Student: The target is a Nudix hydrolase domain-containing protein from Actinomycetes.

Its sequence is: MAAYAVCVRDGRMLLARWVARDGARRWTLPGGGMEHGEDPYDTVVREAEEETGYTVEPVALLGLDSIRRAYPRPLGSQADFHGLRIVYEGRVTRGELRHETGGSTDMAAWHPLEAVPGLERVGLVDVGLRLWRERPAAGRAATDDGTPCLPREMNEE

The starting minibinder is: GRKAPSGTLYRKSGKTGNKFLALLLVMPDGYDIILSEPITEEEKEEVLDFLYYVMDIDPEDVKFILV

Backbone model:
Amino acid sequence: MAAYAVCVRDGRMLLARWVARDGARRWTLPGGGMEHGEDPYDTVVREAEEETGYTVEPVALLGLDSIRRAYPRPLGSQADFHGLRIVYEGRVTRGELRHETGGSTDMAAWHPLEAVPGLERVGLVDVGLRLWRERPAAGRAATDDGTPCLPREMNEE
Amino acid sequence: GRKAPSGTLYRKSGKTGNKFLALLLVMPDGYDIILSEPITEEEKEEVLDFLYYVMDIDPEDVKFILV
Repeated sequence: MAAYAVCVRDGRMLLARWVARDGARRWTLPGGGMEHGEDPYDTVVREAEEETGYTVEPVALLGLDSIRRAYPRPLGSQADFHGLRIVYEGRVTRGELRHETGGSTDMAAWHPLEAVPGLERVGLVDVGLRLWRERPAAGRAATDDGTPCLPREMNEE
Repeated sequence: GRKAPSGTLYRKSGKTGNKFLALLLVMPDGYDIILSEPITEEEKEEVLDFLYYVMDIDPEDVKFILV
């Protein structure tokens, strides 16, 4: 399980840039994997501070999204991972924007919402943005066929 | 996100469908793979490769725990 925040302020979205093993750099939502026994609210607060320098307060539950990962194995067996992503609306309440050092992200920034489609980004950003705009009553993320699927996207969570 | 998601790992077994293999738990100091039954060294290496290439998890941060 993982938890993330969609933070929108003055027409700009707060993003962190994930650095993949192959050196590719992609924008993602602040957040990450829930530590064992951690509440998803506290995961967002912890990860957003580490990645952005901000204190981010979750103010609404936007929805839930399934993450599925499959890897064909050379010996004919396949691993099938299933996790759950919890997406909050977040509000920045204090702190100053800073870049993470020694972690999986190298930059944090506010992006104009109209600029987001032009960013090199993970599919979670599009899921979060749709949930934030549409606010579906049952919190259902976009359909499985609506999310871009690239090999590196399968690694980003 | 700094940490990979926790979740369930299933193994596809040909025509018999998916078999539960493990839980992936996120820990403060790494990750635990919780097994309900022993796995072979080859199977362990396959799990570690999946974690490395797909989940972005270093093998040195992984503990296998048989319950």

All structures and binding outcomes here come from computation, not measurement.

The first trial is L9N+F50Q. The binder's strand residue L9 rests on target F81, and its helix residue F50 lies against target R69, A70, Y71, A79 and F81. Would this variant lose grip on the target?

Tutor: Yes, its predicted grip loosens greatly, so the starting design remains our template, the best design so far. The variant has no reliable placement from which to read contacts. Polar amides probably replace nonpolar packing around target F81 poorly, though neither edit can be blamed individually.

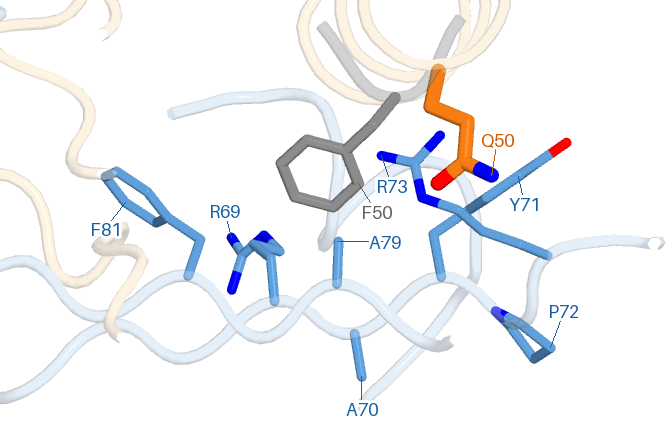
F50Q is shown near target R69, Y71, A79 and F81, with the old side chain gray, the new one orange and target residues blue. Each close-up shows one of several predicted models, with close polar atoms joined by dashes; the text counts only contacts that most of the models share.

Student: Binder D58, in a loop, forms a salt bridge with target R21. Is D58Q an improvement over the template?

Tutor: No, it's predicted to be a large step backward, with no dependable bound structure. Glutamine can hydrogen bond but has no charge, which suggests that the attraction to the arginine matters.

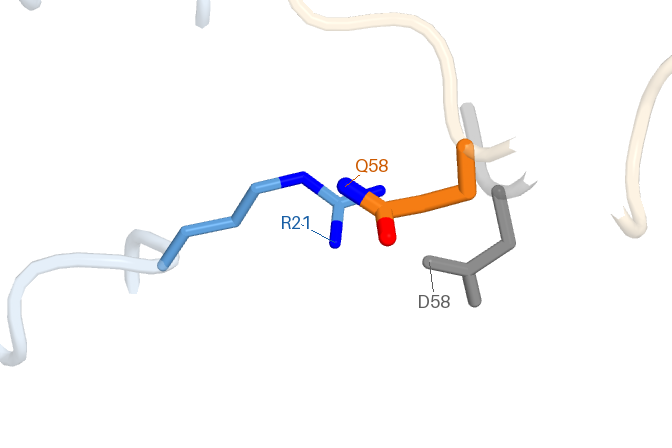
D58Q is shown beside target R21.

Student: Binder loop residue K3 lies against target G33 and E35, making a backbone hydrogen bond to the former and a salt bridge to the latter. What does K3E do to the strength of the complex?

Tutor: It sharply weakens the modelled complex and leaves the binder's position uncertain. The likely cause is charge reversal, which puts a carboxylate beside an acidic part of the target.

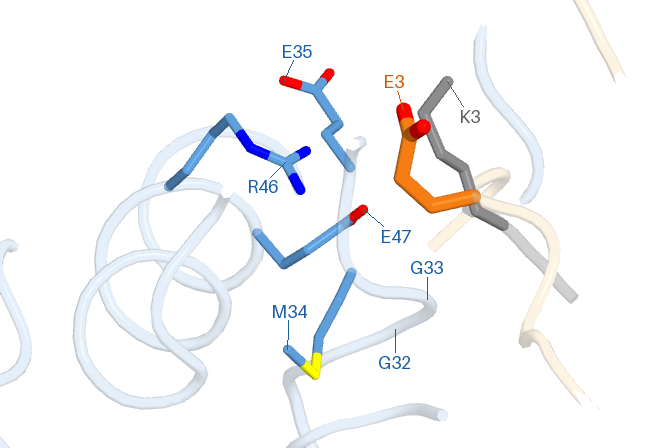
K3E is shown with target G33, E35, R46 and E47.

Student: Binder T8 pairs its strand backbone with target H82, while binder E46, on the helix, grazes target R73, L75 and S77. Does T8L+E46W improve or worsen binding?

Tutor: It worsens predicted binding, and the new contacts can't be trusted. Leucine may support the strand less well than threonine, or tryptophan may fit awkwardly at the rim. The paired edits leave both possibilities open.

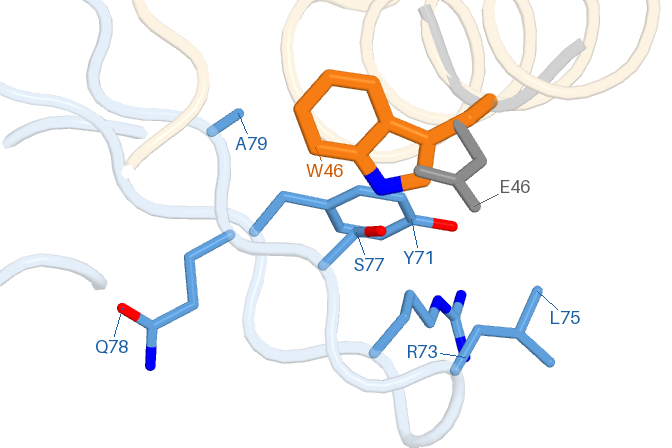
E46W is shown near target Y71, R73, L75 and S77.

Student: G1, at the binder's tip, only brushes target E47 and S104. Would G1H loosen its grip?

Tutor: No, the expected grip stays about the same, and the edit isn't kept. H1 hydrogen bonds through its backbone to target E50 and E100, rests on target G103 and bonds to the backbone of target S104. Extra contacts on a presumably flexible end need not bring a net gain.

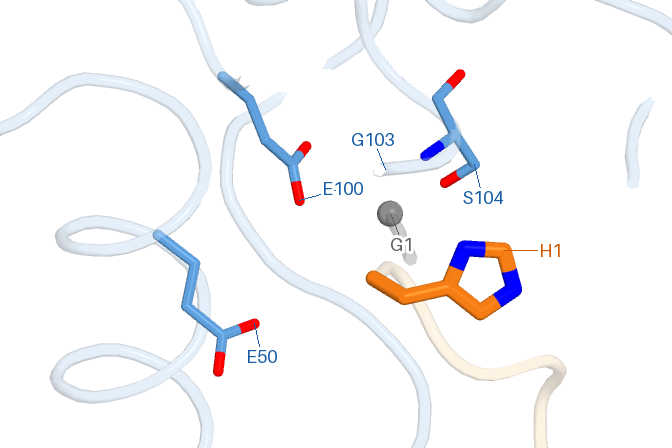
G1H is shown among target E50, E100, G103 and S104.

Student: M55, on the binder's helix, sits against target F81. Is M55Q an improvement over the template?

Tutor: No, it's computed to be on par, so methionine stays. Q55 still meets target F81 and adds a hydrogen bond to target R69. Binder Y53 gains contact with target Y71, while binder L24 loses contact with target F81. These changes may roughly cancel.

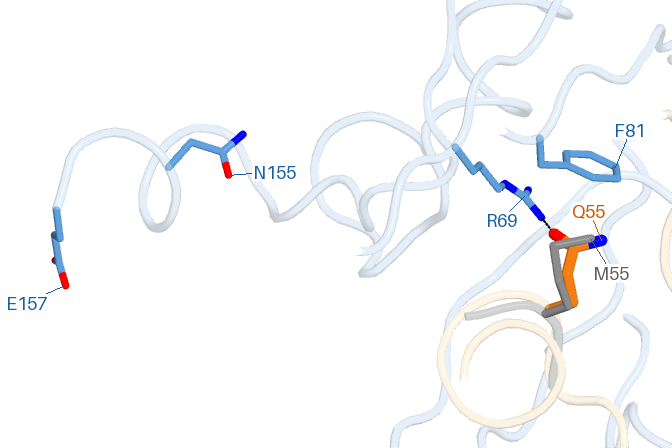
M55Q is shown with target R69 and F81.

Student: Binder loop residue R2 hydrogen bonds through its backbone to target S104, and binder E46 skims target R73, L75 and S77. What does R2E+E46Y do to the complex?

Tutor: It weakens it greatly in the prediction, leaving no credible docking. Glutamate may be repelled by nearby target E35, E47 and E50. However, both trials with an aromatic at binder position 46 fare worse, so the tyrosine could also contribute.

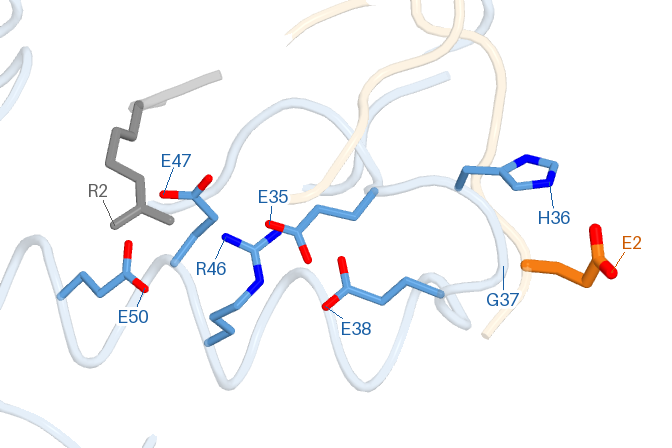
R2E is shown near target E35, E38, R46, E47 and E50.

Student: Binder D32, in the third strand, and E43, on the helix, make no lasting contact with the target. Can you tell me whether D32T+E43D improves or worsens binding?

Tutor: It improves predicted binding, and this variant becomes the template. Neither new residue holds the target, but the binder's N-terminal loop shifts. Binder R2 leaves target S104 and takes over K3's backbone bond to target G33. Binder K3 stops packing against target E35, meets target W18 and bonds to the backbone of target L29. The effect looks indirect, and the contacts don't reveal which edit causes it.

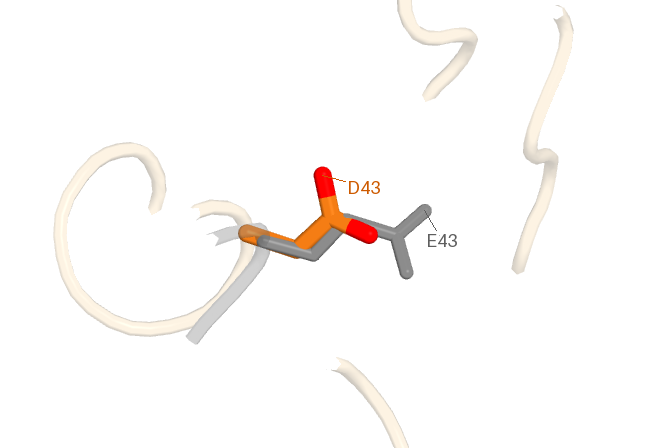
E43D is shown with no target residue close enough to draw.

Student: In this template, binder loop residue D56 nestles against target W18, A20 and R21 and hydrogen bonds to that arginine's backbone. Would D56Y lose grip?

Tutor: Yes, the modelled grip loosens drastically, and no clear binding arrangement emerges. A tyrosine ring is probably too large for the space that aspartate occupies.

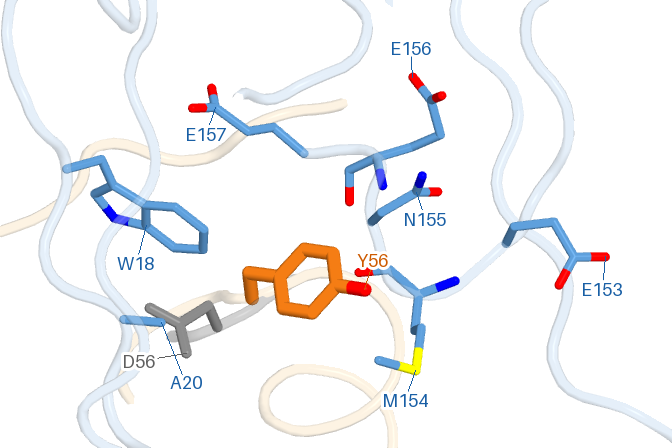
D56Y is shown with target W18, A20 and the stretch from E153 to E157.

Student: Binder P5, in the loop before the first strand, leans on target F81. Is P5E an improvement over the template?

Tutor: No, the prediction is a major step backward, with the new contacts unresolved. Proline offers a nonpolar ring and restrains the backbone, and a flexible, charged glutamate likely sacrifices both advantages.

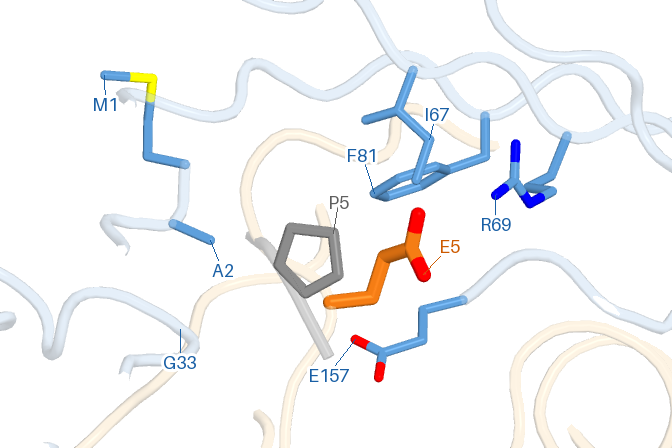
P5E is shown near target A2, I67, R69 and F81.

Student: Back at binder D56, which touches target W18, A20 and R21, what does D56L do to the strength of the complex?

Tutor: It weakens the computed complex severely, and the binder can't be placed with confidence. Leucine's side chain can't hydrogen bond, but it is also bulkier than aspartate, so crowding could explain this result as it could for tyrosine.

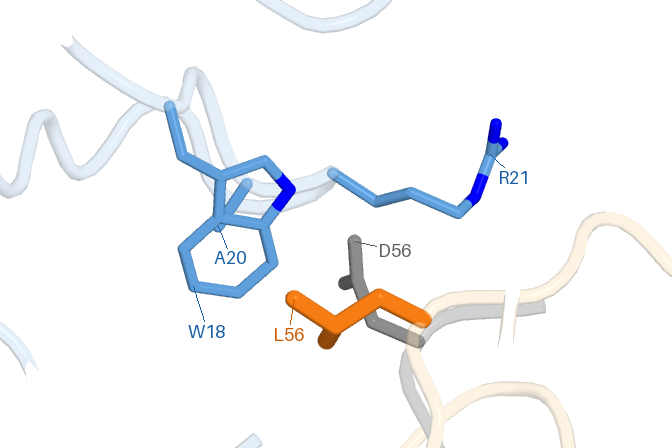
D56L is shown beside target W18, A20 and R21.

Student: Binder G1 now hydrogen bonds through its backbone to target E50, E100 and S104. Binder G7, in the first strand, lightly touches target M1, F81 and H82. Does G1E+G7T improve or worsen binding?

Tutor: It makes predicted binding much worse, with no settled structure for the pair. Since histidine is tolerated at binder position 1, a negative charge among target glutamates is a likelier problem there than size. Threonine might also crowd the strand pairing, and this trial can't separate the two.

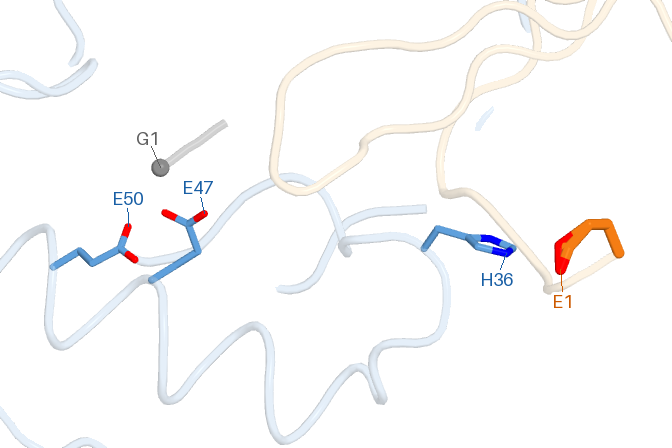
G1E is shown with target H36, E47 and E50.

Student: D56H replaces the binder aspartate that lies against target W18, A20 and R21. Would that variant lose grip?

Tutor: Yes, its expected grip is far looser, and its contacts are uncertain. Histidine is polar and can hydrogen bond, yet it fares like leucine and tyrosine. Their common feature of added bulk is a plausible cause.

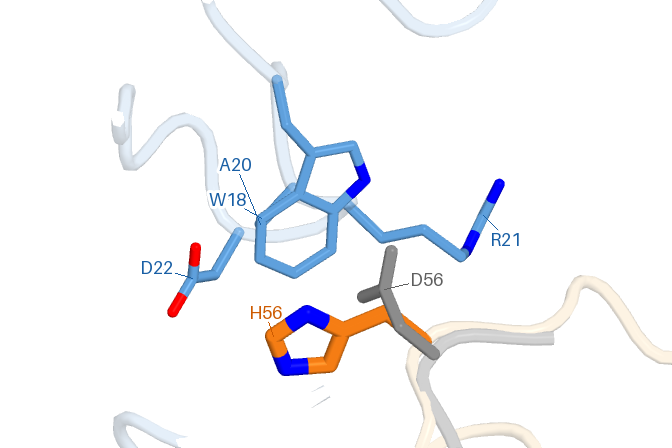
D56H is shown near target W18, A20, R21 and D22.

Student: Y52, on the binder's helix, makes only glancing contact with target R21 in this template. Is Y52H an improvement?

Tutor: No, it's a large predicted setback, without a trustworthy bound structure. So faint a contact doesn't explain the loss. Tyrosine may help support the binder's own fold.

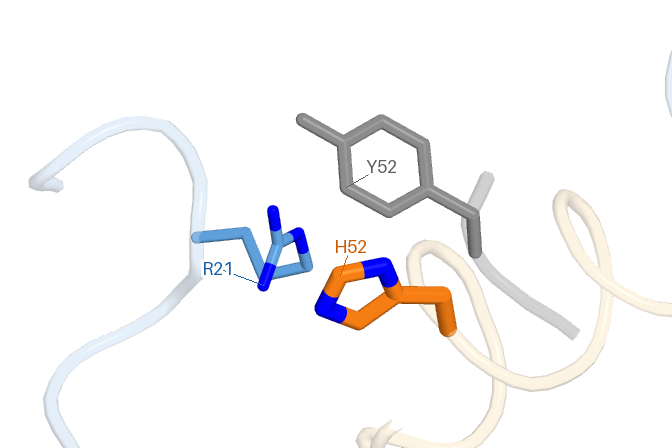
Y52H is shown beside target R21.

Student: Binder M27, in the second strand, just reaches target E35 and H36. What does M27G do to the complex?

Tutor: It greatly weakens the modelled complex, leaving the interface undefined. Glycine favors strands poorly, so it may loosen the segment where neighboring binder V26 pairs with the backbone of target H36.

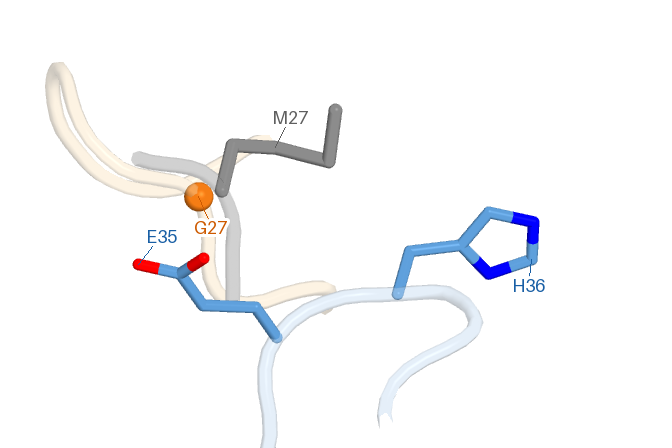
M27G is shown with target E35 and H36.

Student: Binder R11, in the first strand, has marginal contact with target S77, Q78 and A79. Does R11M improve or worsen binding?

Tutor: It improves predicted binding by a wide margin and joins the template. M11 settles against target A79, while binder K3 loses contact with target W18. An uncharged, flexible, nonpolar side chain probably suits the alanine's surface better than arginine, whose charge is costly to bury.

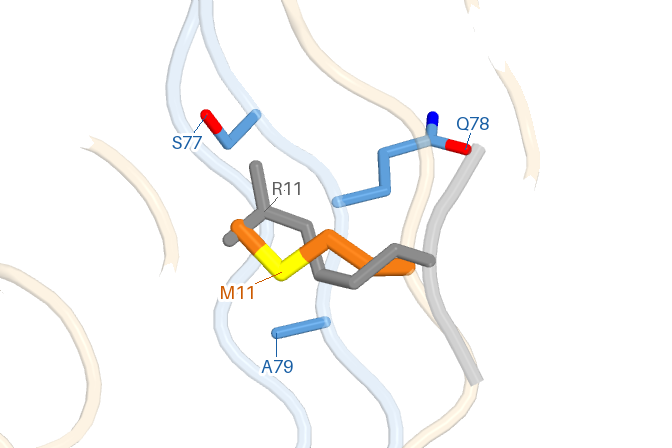
R11M is shown alongside target S77, Q78 and A79.

Student: Binder loop residue G14 grazes target L75, G76 and S77. Binder D56 now touches target W18 and R21, still bonding to the latter's backbone. Would G14D+D56A lose grip?

Tutor: No, the computed grip stays about the same, and the template is unchanged. D14 rests against target G76 and S77, and A56 hydrogen bonds to target R21 through its own backbone. This fits the idea that binder position 56 needs smallness more than charge, although D14 could be offsetting a loss.

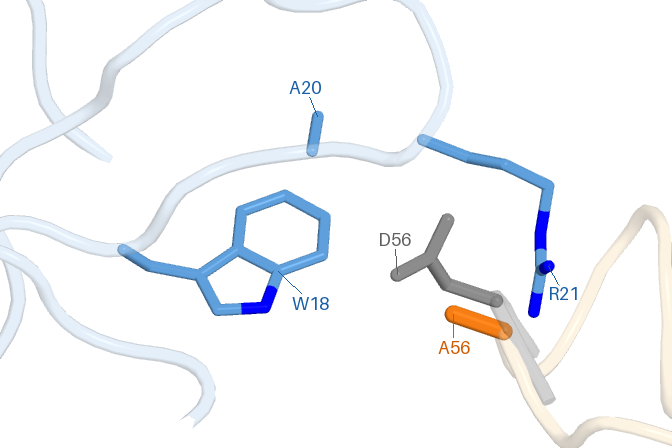
D56A is shown with target W18, A20 and R21.

Student: Binder L23, in the second strand, has no persistent contact with the target. Is L23V an improvement over the template?

Tutor: Yes, it's a predicted improvement, and it is carried forward. V23 has no lasting target contact either, and binder G1 loses its backbone bond to target S104, so the contacts don't account for the gain. Valine's preference for strands might steady the fold.

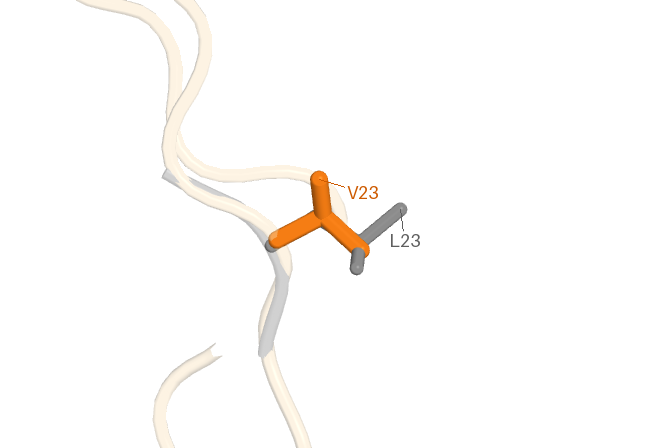
L23V is shown with no target residue near enough to include.

Student: Which design is best overall?

Tutor: The one carrying R11M+L23V+D32T+E43D. It is predicted to bind far better than the start, and its interface is modelled with confidence.

Its sequence is: GRKAPSGTLYMKSGKTGNKFLAVLLVMPDGYTIILSEPITEEDKEEVLDFLYYVMDIDPEDVKFILV

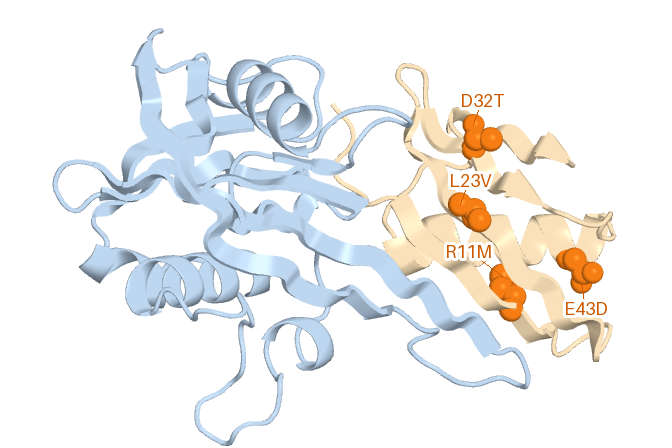
The whole final complex is shown with the target pale blue, the binder pale orange and the side chains that differ from the start as orange spheres.

Student: What does this target want from a binder?

Tutor: The predictions favor a strand that pairs with the target's backbone, with binder S6, T8, Y10 and K12 meeting target M1, H82, D80 and Q78. Beside it, they favor nonpolar cover for target F81, Y71 and A79, supplied by binder P5, L9, M11, L24, F50, V54 and M55. Methionine at position 11 gives the clearest single gain, while position 55 also accepts glutamine.

Around that patch, they favor a positive binder K3, which ends up paired with target E51, and a firm second strand holding binder V26 against target H36. Near target R21, they favor tyrosine at binder position 52, a small residue at 56 and aspartate at 58, although the starting salt bridge from 58 is not evident in the final model.

They argue against bulk at binder position 56, glycine at 27 and glutamate at 3 or 5. Less certainly, because the edits come in pairs, they also disfavor acids at 1 and 2, threonine at 7, leucine at 8, amides at 9 and 50, and aromatics at 46. Positions away from the interface deserve attention too, since edits there can improve predicted binding.